The target was a galectin from Moschus, with the sequence: MDSLPNPYQQSVSLTVGYMVKIKANIQCPCGKNPEFVVDFCTGIEKGCNIAFHFRVYTNNVVVMNSFQEGGWQEEKKVFSVPFMPGQPFELRFLVLENEYQVFVDNKPTYLFAHRLPSQSVKMLEVRGDIVLTSVDTL

The starting binder was a nanobody (VHH), with the sequence: QVQLVESGGGLVQAGGSLRLSCAASGFTDPILFMAWYRQAPGKEREWVAAIIVELNSKKYADSVKGRFTISRDNAKNTVYLQMNSLKPEDTAVYYCYVISDDQYWGQGTQVTVSA

Predicted complex (target, then binder):
């Protein structure tokens, strides 16, 4: 069985209760800490808005933000980073009315309030220093 | 095999109360999220209330805040929706929704609120 493409892209349509479930392994590139990104984008074109940018710097920080009108907005940083290099993980994004709830290995771990309407999201993108084994929408 | 069984719907006059129950059985994976949705005739299904199970975090749609209360019986994997001060606008089929390994929907229970 082959791993999924990286970057991975999938069309999505978010409603309250919609969940994206991602299974992956963090790869440990020589000479750096692994990083990966999950983006909820309003389109497929370069420079489109990003409703929810979820960036993991392993052993460091998770940065959450939005990209609007050609620029990054206020960062939300969380220094609890339960992603271990070389370990498989399950990452879930649950869409709620006022925020995204993020689960790491079935534990509710991060929150990100909607800045753009969730209905404007058209595309999921997953990329970075991971081997992506599945992406399921529930 | 997973089952969600709703009960407690019925006909009630405006200002009245109903309590909905959803009994969840057959789950082998942890239940992460339990919720109630509703669908009025000719309308799209809409979210009403939810619990994020591990946090016991309860959330409500603005249209029901202060009137509806979601709760859970951990011992029986049963979620409840206490609906007070009911309005004709609350008339709908109410569905139980659970996320565990996958998403699961109940069959729905009818709530009708007469003026």
């Amino acid at each position: 069985m082959d791993s999924l493409p990286n970057p991975y892209q999938q069309s999505v349509s978010l409603t309250v209760g919609y969940m994206v479930k991602i299974k992956a392994n963090i790869q440990c590139p020589c000479g750096k800490n692994p990083e990966f990104v999950v983006d909820f984008c309003t389109g497929i074109e370069k420079g489109c808005n990003i409703a929810f940018h979820f960036r993991v710097y392993t052993n460091n920080v998770v940065v959450m933000n939005s990209f609007q009108e050609g620029g990054w907005q206020e960062e939300k940083k969380v220094f609890s980073v339960p992603f271990m290099p070389g370990q498989p993980f399950e990452l879930r994004f649950l869409v709620l009315e006022n925020e995204y709830q993020v689960f790491v290995d079935n534990k509710p771990t991060y929150l990100f309030a909607h800045r753009l309407p969730s209905q404007s999201v058209k595309m999921l993108e997953v990329r970075g220093d991971i081997v992506l084994t599945s992406v399921d929408t529930l | 095999q997973v089952q969600l069984v709703e009960s407690g719907g019925g006909l009630v006059q405006a200002g009245g109360s109903l309590r909905l129950s959803c009994a969840a059985s057959g789950f082998t994976d942890p239940i992460l999220f339990m919720a109630w949705y509703r669908q009025a005739p000719g309308k799209e299904r809409e979210w009403v209330a939810a619990i994020i199970v591990e946090l016991n975090s309860k959330k409500y749609a603005d249209s029901v805040k202060g009137r509806f209360t979601i709760s859970r019986d951990n011992a029986k994997n049963t979620v409840y929706l206490q609906m007070n001060s009911l309005k004709p606008e609350d008339t709908a089929v109410y569905y139980c929704y659970v996320i565990s390994d996958d998403q699961y929907w109940g069959q729905g229970t009818q709530v009708t609120v007469s003026a």

The site lay mostly on the galectin's strands, where Met19, Leu94, Phe103, Pro108 and Leu138 offered nonpolar surface among the charged Lys21, Arg92, Glu99 and Lys107. Its loops added Val16, Leu96, Glu97 and Asn106. The nanobody met this surface with all three complementarity-determining regions (CDRs) and part of its framework. Residues are numbered sequentially along each chain, without an antibody numbering scheme.

All structures and binding outcomes here were computed predictions, and none was measured. Each round made substitutions in the template, meaning the best design up to that point.

## Round 1: Phe33 and Asp102

The binder's Phe33 was changed to Met and its Asp102 to Phe. Phe33, in CDR1, had rested against the target's Leu94 and Leu96, while Asp102, in CDR3, had only grazed the target's Leu138.

Predicted binding was much weaker, and the starting design remained the template. The variant could not be placed reliably on the galectin, so its contacts were unknown, and the effects of the two substitutions could not be separated.

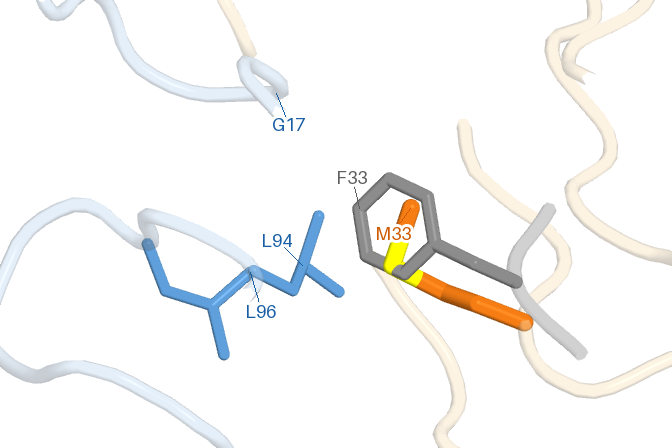
Binder Phe33 to Met, with the old side chain in gray, the new one in orange, and target Gly17, Leu94 and Leu96 in blue. Only one of the repeated predictions is pictured each time, with dashes for its possible hydrogen bonds; the text counts only contacts that most of the models share.

## Round 2: Leu55

In CDR2, Leu55, which lay against the target's Pro108, was changed to Phe.

This was predicted to impair binding severely and was discarded. No dependable binding position emerged. Both side chains are hydrophobic, so the position may have depended on leucine's branched shape, which a flat ring cannot reproduce.

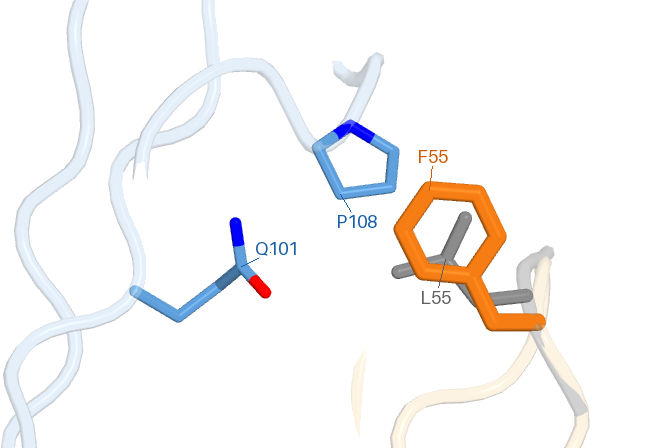
Binder Leu55 to Phe, shown with target Gln101 and Pro108.

## Round 3: Tyr97 and Gln103

Two CDR3 substitutions came together, Tyr97 to Ser and Gln103 to Met. The tyrosine had hydrogen-bonded to the backbone of the target's Gly17, and the glutamine had leaned on the target's Leu138.

Predicted affinity was higher, and both entered the template. Ser97 made no persistent contact, Met103 stayed against Leu138, and the binder's Glu54 gained a salt bridge to the target's Lys107. Methionine may have suited its nonpolar neighbor, but neither substitution could be credited alone.

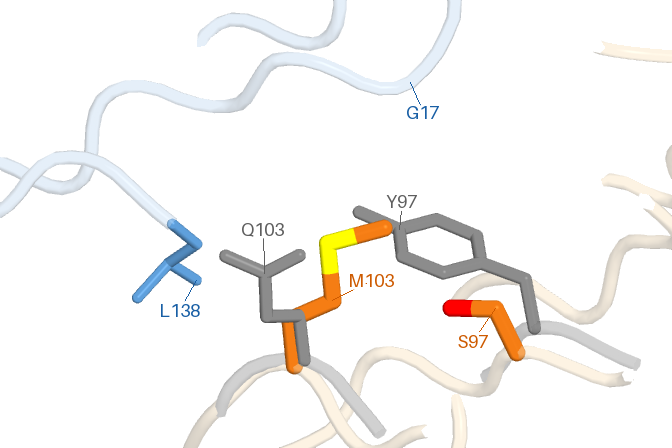
Binder Tyr97 to Ser and Gln103 to Met, with target Gly17 and Leu138.

## Round 4: Lys58

Lys58, a CDR2 residue with no lasting contact with the galectin, was changed to Ala.

The substitution was computed to be unfavorable, so lysine stayed. Alanine made no regular contact either, but the binder's Ile52 lost its packing against the target's Leu96. Lys58 may therefore have helped indirectly, by keeping CDR2 in position.

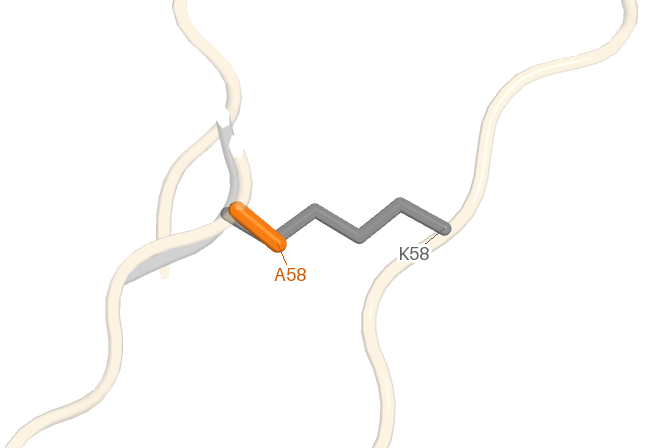
Binder Lys58 to Ala, with no target residue near enough to be drawn.

## Round 5: Leu55

The binder's Leu55, still against the target's Pro108, was changed to His.

Predicted affinity was far lower, and the template was kept. The complex was too uncertain for contacts to be assigned. Histidine is flat and polar, and probably replaced leucine's aliphatic surface poorly beside the proline.

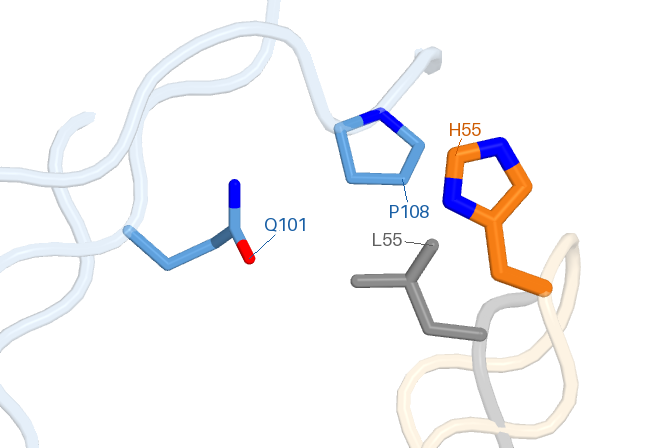
Binder Leu55 to His, alongside target Gln101 and Pro108.

## Round 6: Asp102

Asp102 to Val altered the CDR3 residue that just brushed the target's Leu138.

The change was computed to be highly unfavorable and was dropped. It gave no reliable complex, and so faint an original contact did not explain the loss. One possibility is that aspartate's charge or hydrogen bonding supported the shape of the loop.

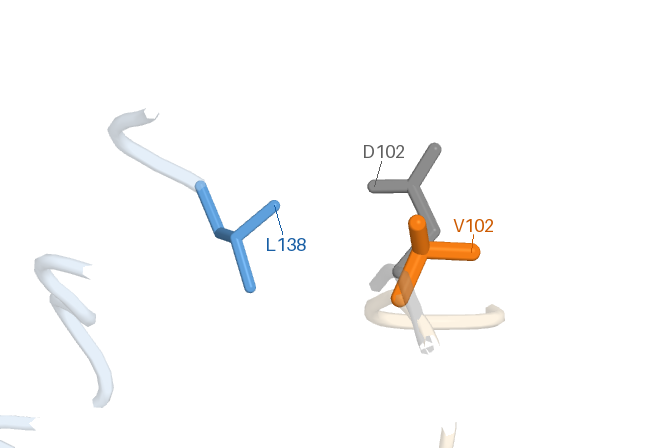
Binder Asp102 to Val, shown with target Leu138.

## Round 7: Pro30 and Asp102

Pro30 to Gly in CDR1 was paired with Asp102 to Lys in CDR3. The old residues had made only glancing contact with the target, at Asn106 and Leu138 respectively.

Together they were predicted to impair binding greatly, and neither was retained. The nanobody's placement became uncertain. Glycine could have loosened CDR1 and lysine reversed a charge in CDR3, so either or both might have been responsible.

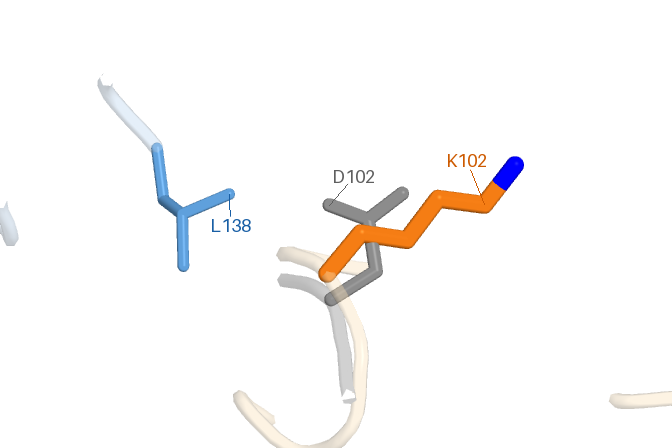
Binder Asp102 to Lys, shown with target Leu138.

## Round 8: Leu55

Leu55 to Arg put a positive charge where the binder had met the target's Pro108.

Predicted binding was far weaker, leaving the template unchanged. No trustworthy arrangement of the two chains was found. A long, charged side chain is costly to shield from water and was probably a poor match for this nonpolar contact.

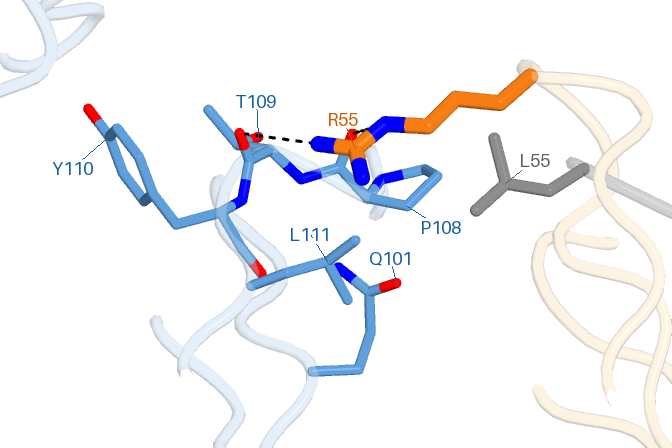
Binder Leu55 to Arg, with target Gln101, Pro108, Thr109, Tyr110 and Leu111.

## Round 9: Leu55

The same binder residue, Leu55, beside the target's Pro108, was changed to Tyr.

With tyrosine, predicted affinity was much lower, and leucine was kept. The new contacts could not be established. Phenylalanine had fared similarly without a hydroxyl, which suggested that shape mattered here and that polarity was not the whole explanation.

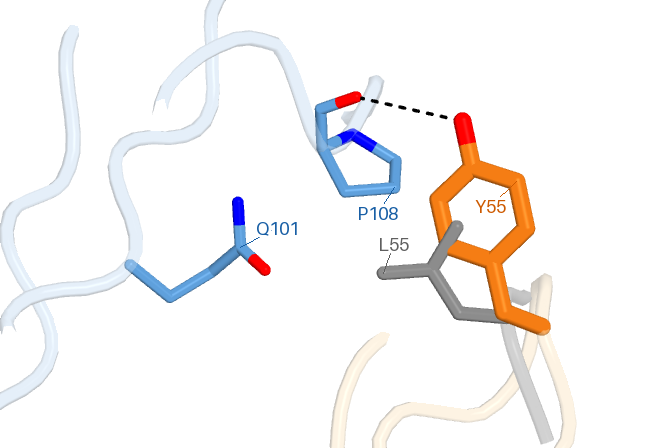
Binder Leu55 to Tyr, with target Gln101 and Pro108.

## Round 10: Phe33

Phe33 to Tyr added a hydroxyl to the CDR1 ring that, in this template, contacted the target's Gly17, Leu94 and Leu96.

The substitution was predicted to improve binding and was carried forward. Of those three partners Tyr33 kept only Leu94, so the contacts did not account for the gain. Tyrosine may have preserved the useful aromatic packing while presenting a more polar edge to water.

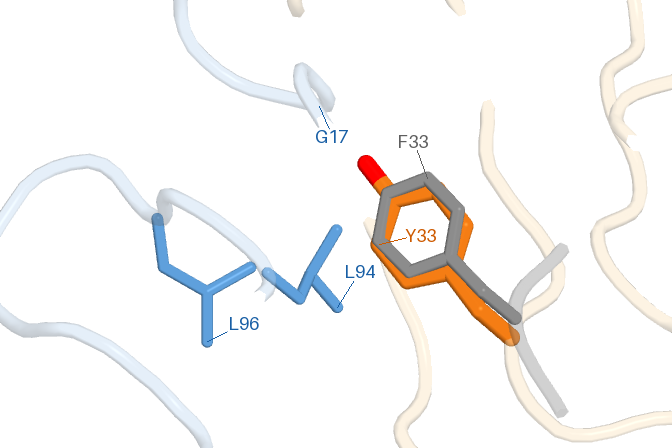
Binder Phe33 to Tyr, with target Gly17, Leu94 and Leu96.

## Round 11: Ile99

In CDR3, Ile99, which sat against the target's Met19, was changed to Gln.

This was computed to be strongly unfavorable, and isoleucine remained. Gln99 still reached Met19, and the binder's Tyr33 even gained contact with the target's Gly17. The likely cost was chemical: an amide pressed against methionine can give up hydrogen bonds to water without finding good replacements.

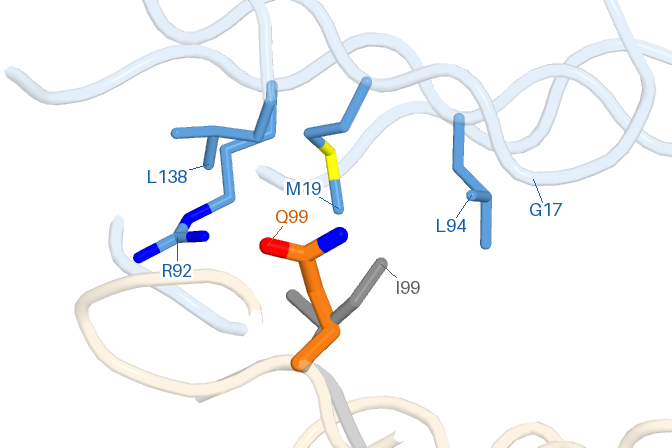
Binder Ile99 to Gln, with target Gly17, Met19, Arg92, Leu94 and Leu138.

## Round 12: Glu54

Glu54 to Gln removed a charge from CDR2. The glutamate had formed a salt bridge with the target's Lys107 and lain against the neighboring Pro108.

Predicted binding was stronger, and the variant became the template. Gln54 kept the proline contact and exchanged the salt bridge for a hydrogen bond to the backbone of the target's Asn106. The binder's Tyr33 also picked up the target's Gly17. Unlike glutamate, glutamine can donate side-chain hydrogen bonds, and it is easier to bury, which may have outweighed the lost ion pair.

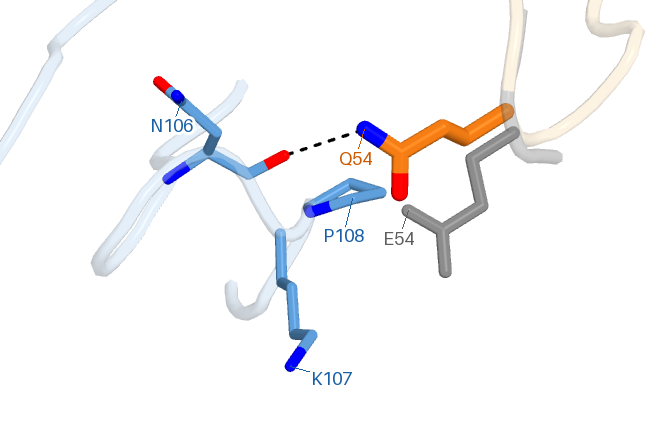
Binder Glu54 to Gln, with target Asn106, Lys107 and Pro108.

## Round 13: Leu55

Leu55 to Arg was tried again, now in a binder carrying Tyr33 and Gln54. The leucine still rested on the target's Pro108.

Once more predicted affinity was far lower, and the substitution was set aside. There was no well-defined complex, which suggested that the intervening changes had made the position no more hospitable to arginine.

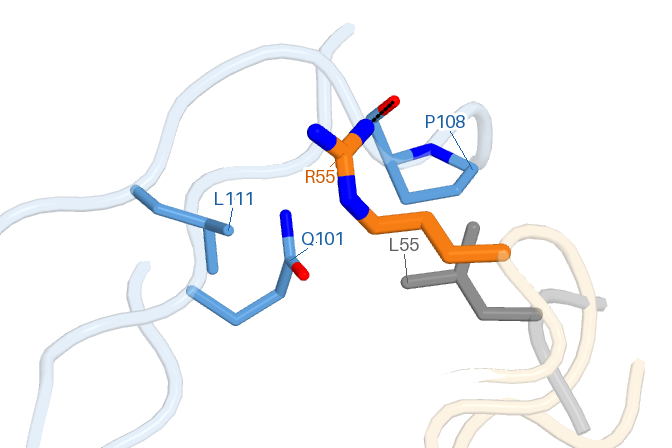
Binder Leu55 to Arg, with target Gln101, Pro108 and Leu111.

## Round 14: Leu32 and Asp102

This round combined Leu32 to Thr in CDR1 with Asp102 to Phe in CDR3. The leucine had nestled among the target's Arg92, Phe103 and Asn106, while the aspartate had skimmed its Leu138.

The pair was predicted to impair binding sharply and was not kept. No bound position could be trusted. The smaller, polar threonine may have lost packing, but replacing Asp102 alone had been damaging in round 6, so the role of Leu32 stayed unresolved.

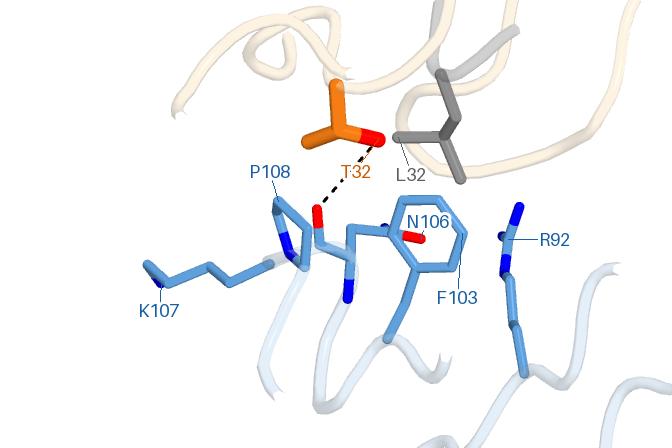
Binder Leu32 to Thr, with target Arg92, Phe103, Asn106, Lys107 and Pro108.

## Round 15: Met103

The binder's Met103, introduced in round 3 and lying against the target's Leu138, was changed to Lys.

The change was computed to be favorable and joined the template. Lys103 maintained that packing and added a hydrogen bond to the backbone of the target's Gly17. Lysine plausibly did two jobs, with its hydrocarbon stem covering the leucine and its amino group reaching a backbone carbonyl.

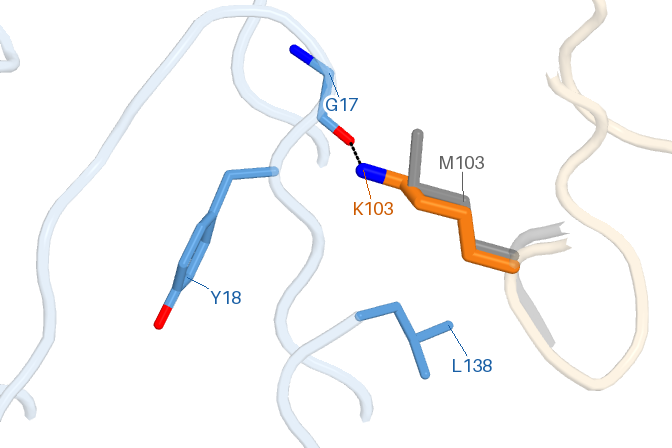
Binder Met103 to Lys, with target Gly17, Tyr18 and Leu138.

## Round 16: Asp101

Asp101 to Gly removed the side chain of a CDR3 residue whose backbone had hydrogen-bonded to the target's Lys21.

Predicted affinity was essentially unchanged, and the template kept aspartate. The Gly101 backbone bonded instead to the target's Arg92, while the binder's Ser100 lost its own bond to that arginine. The binder's Pro30 also settled against the target's Asn106. These gains and losses may have roughly canceled.

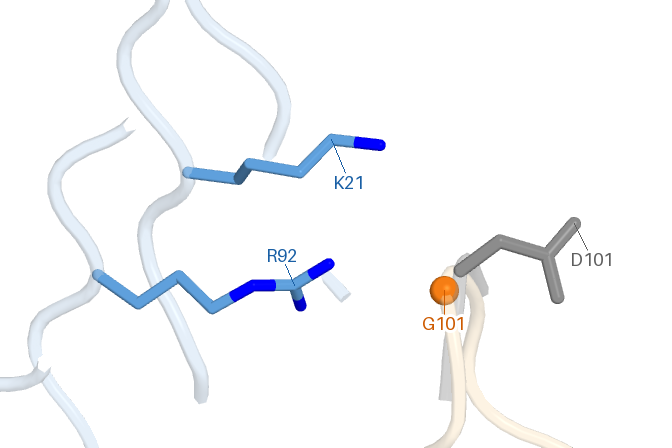
Binder Asp101 to Gly, with target Lys21 and Arg92.

## The resulting design and what the predictions favored

The best design was the template from round 15, with the sequence: QVQLVESGGGLVQAGGSLRLSCAASGFTDPILYMAWYRQAPGKEREWVAAIIVQLNSKKYADSVKGRFTISRDNAKNTVYLQMNSLKPEDTAVYYCSVISDDKYWGQGTQVTVSA

It carried Phe33 to Tyr, Glu54 to Gln, Tyr97 to Ser and Gln103 to Lys, and its predicted binding was much stronger than that of the starting nanobody. Its interface was modelled with confidence.

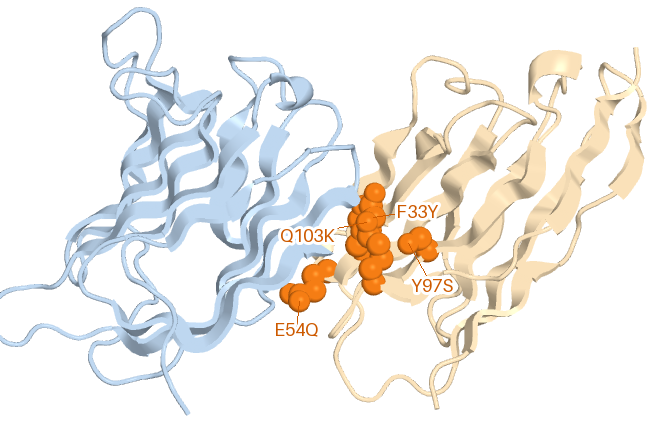
The whole final complex, with the target in pale blue, the binder in pale orange, and side chains that differ from the start as orange spheres.

The predictions favored nonpolar packing against the galectin's strands. The binder's Leu55 covered the target's Pro108 and its Ile99 met the target's Met19, with branched aliphatic side chains preferred over every alternative tried. At binder position 33, against the target's Leu94, tyrosine was favored over phenylalanine. The binder's Leu32 and Ile52 both contacted the target's Phe103, although neither was varied alone.

Around that packing, the predictions favored side chains that could both pack and hydrogen-bond to the target's backbone: a neutral amide at binder position 54, reaching Asn106, and lysine at binder position 103, reaching Gly17. Other contacts went untested, including binder Tyr37 and Trp47 with target Val16, the salt bridge from binder Lys59 to target Glu99, and a possible repulsion between binder Asp62 and target Glu97.

The binder changes to avoid, by these predictions, were rings or arginine at position 55, a polar amide at 99, and the loss of Lys58 or Asp102, which both appeared to matter despite having little or no contact with the galectin.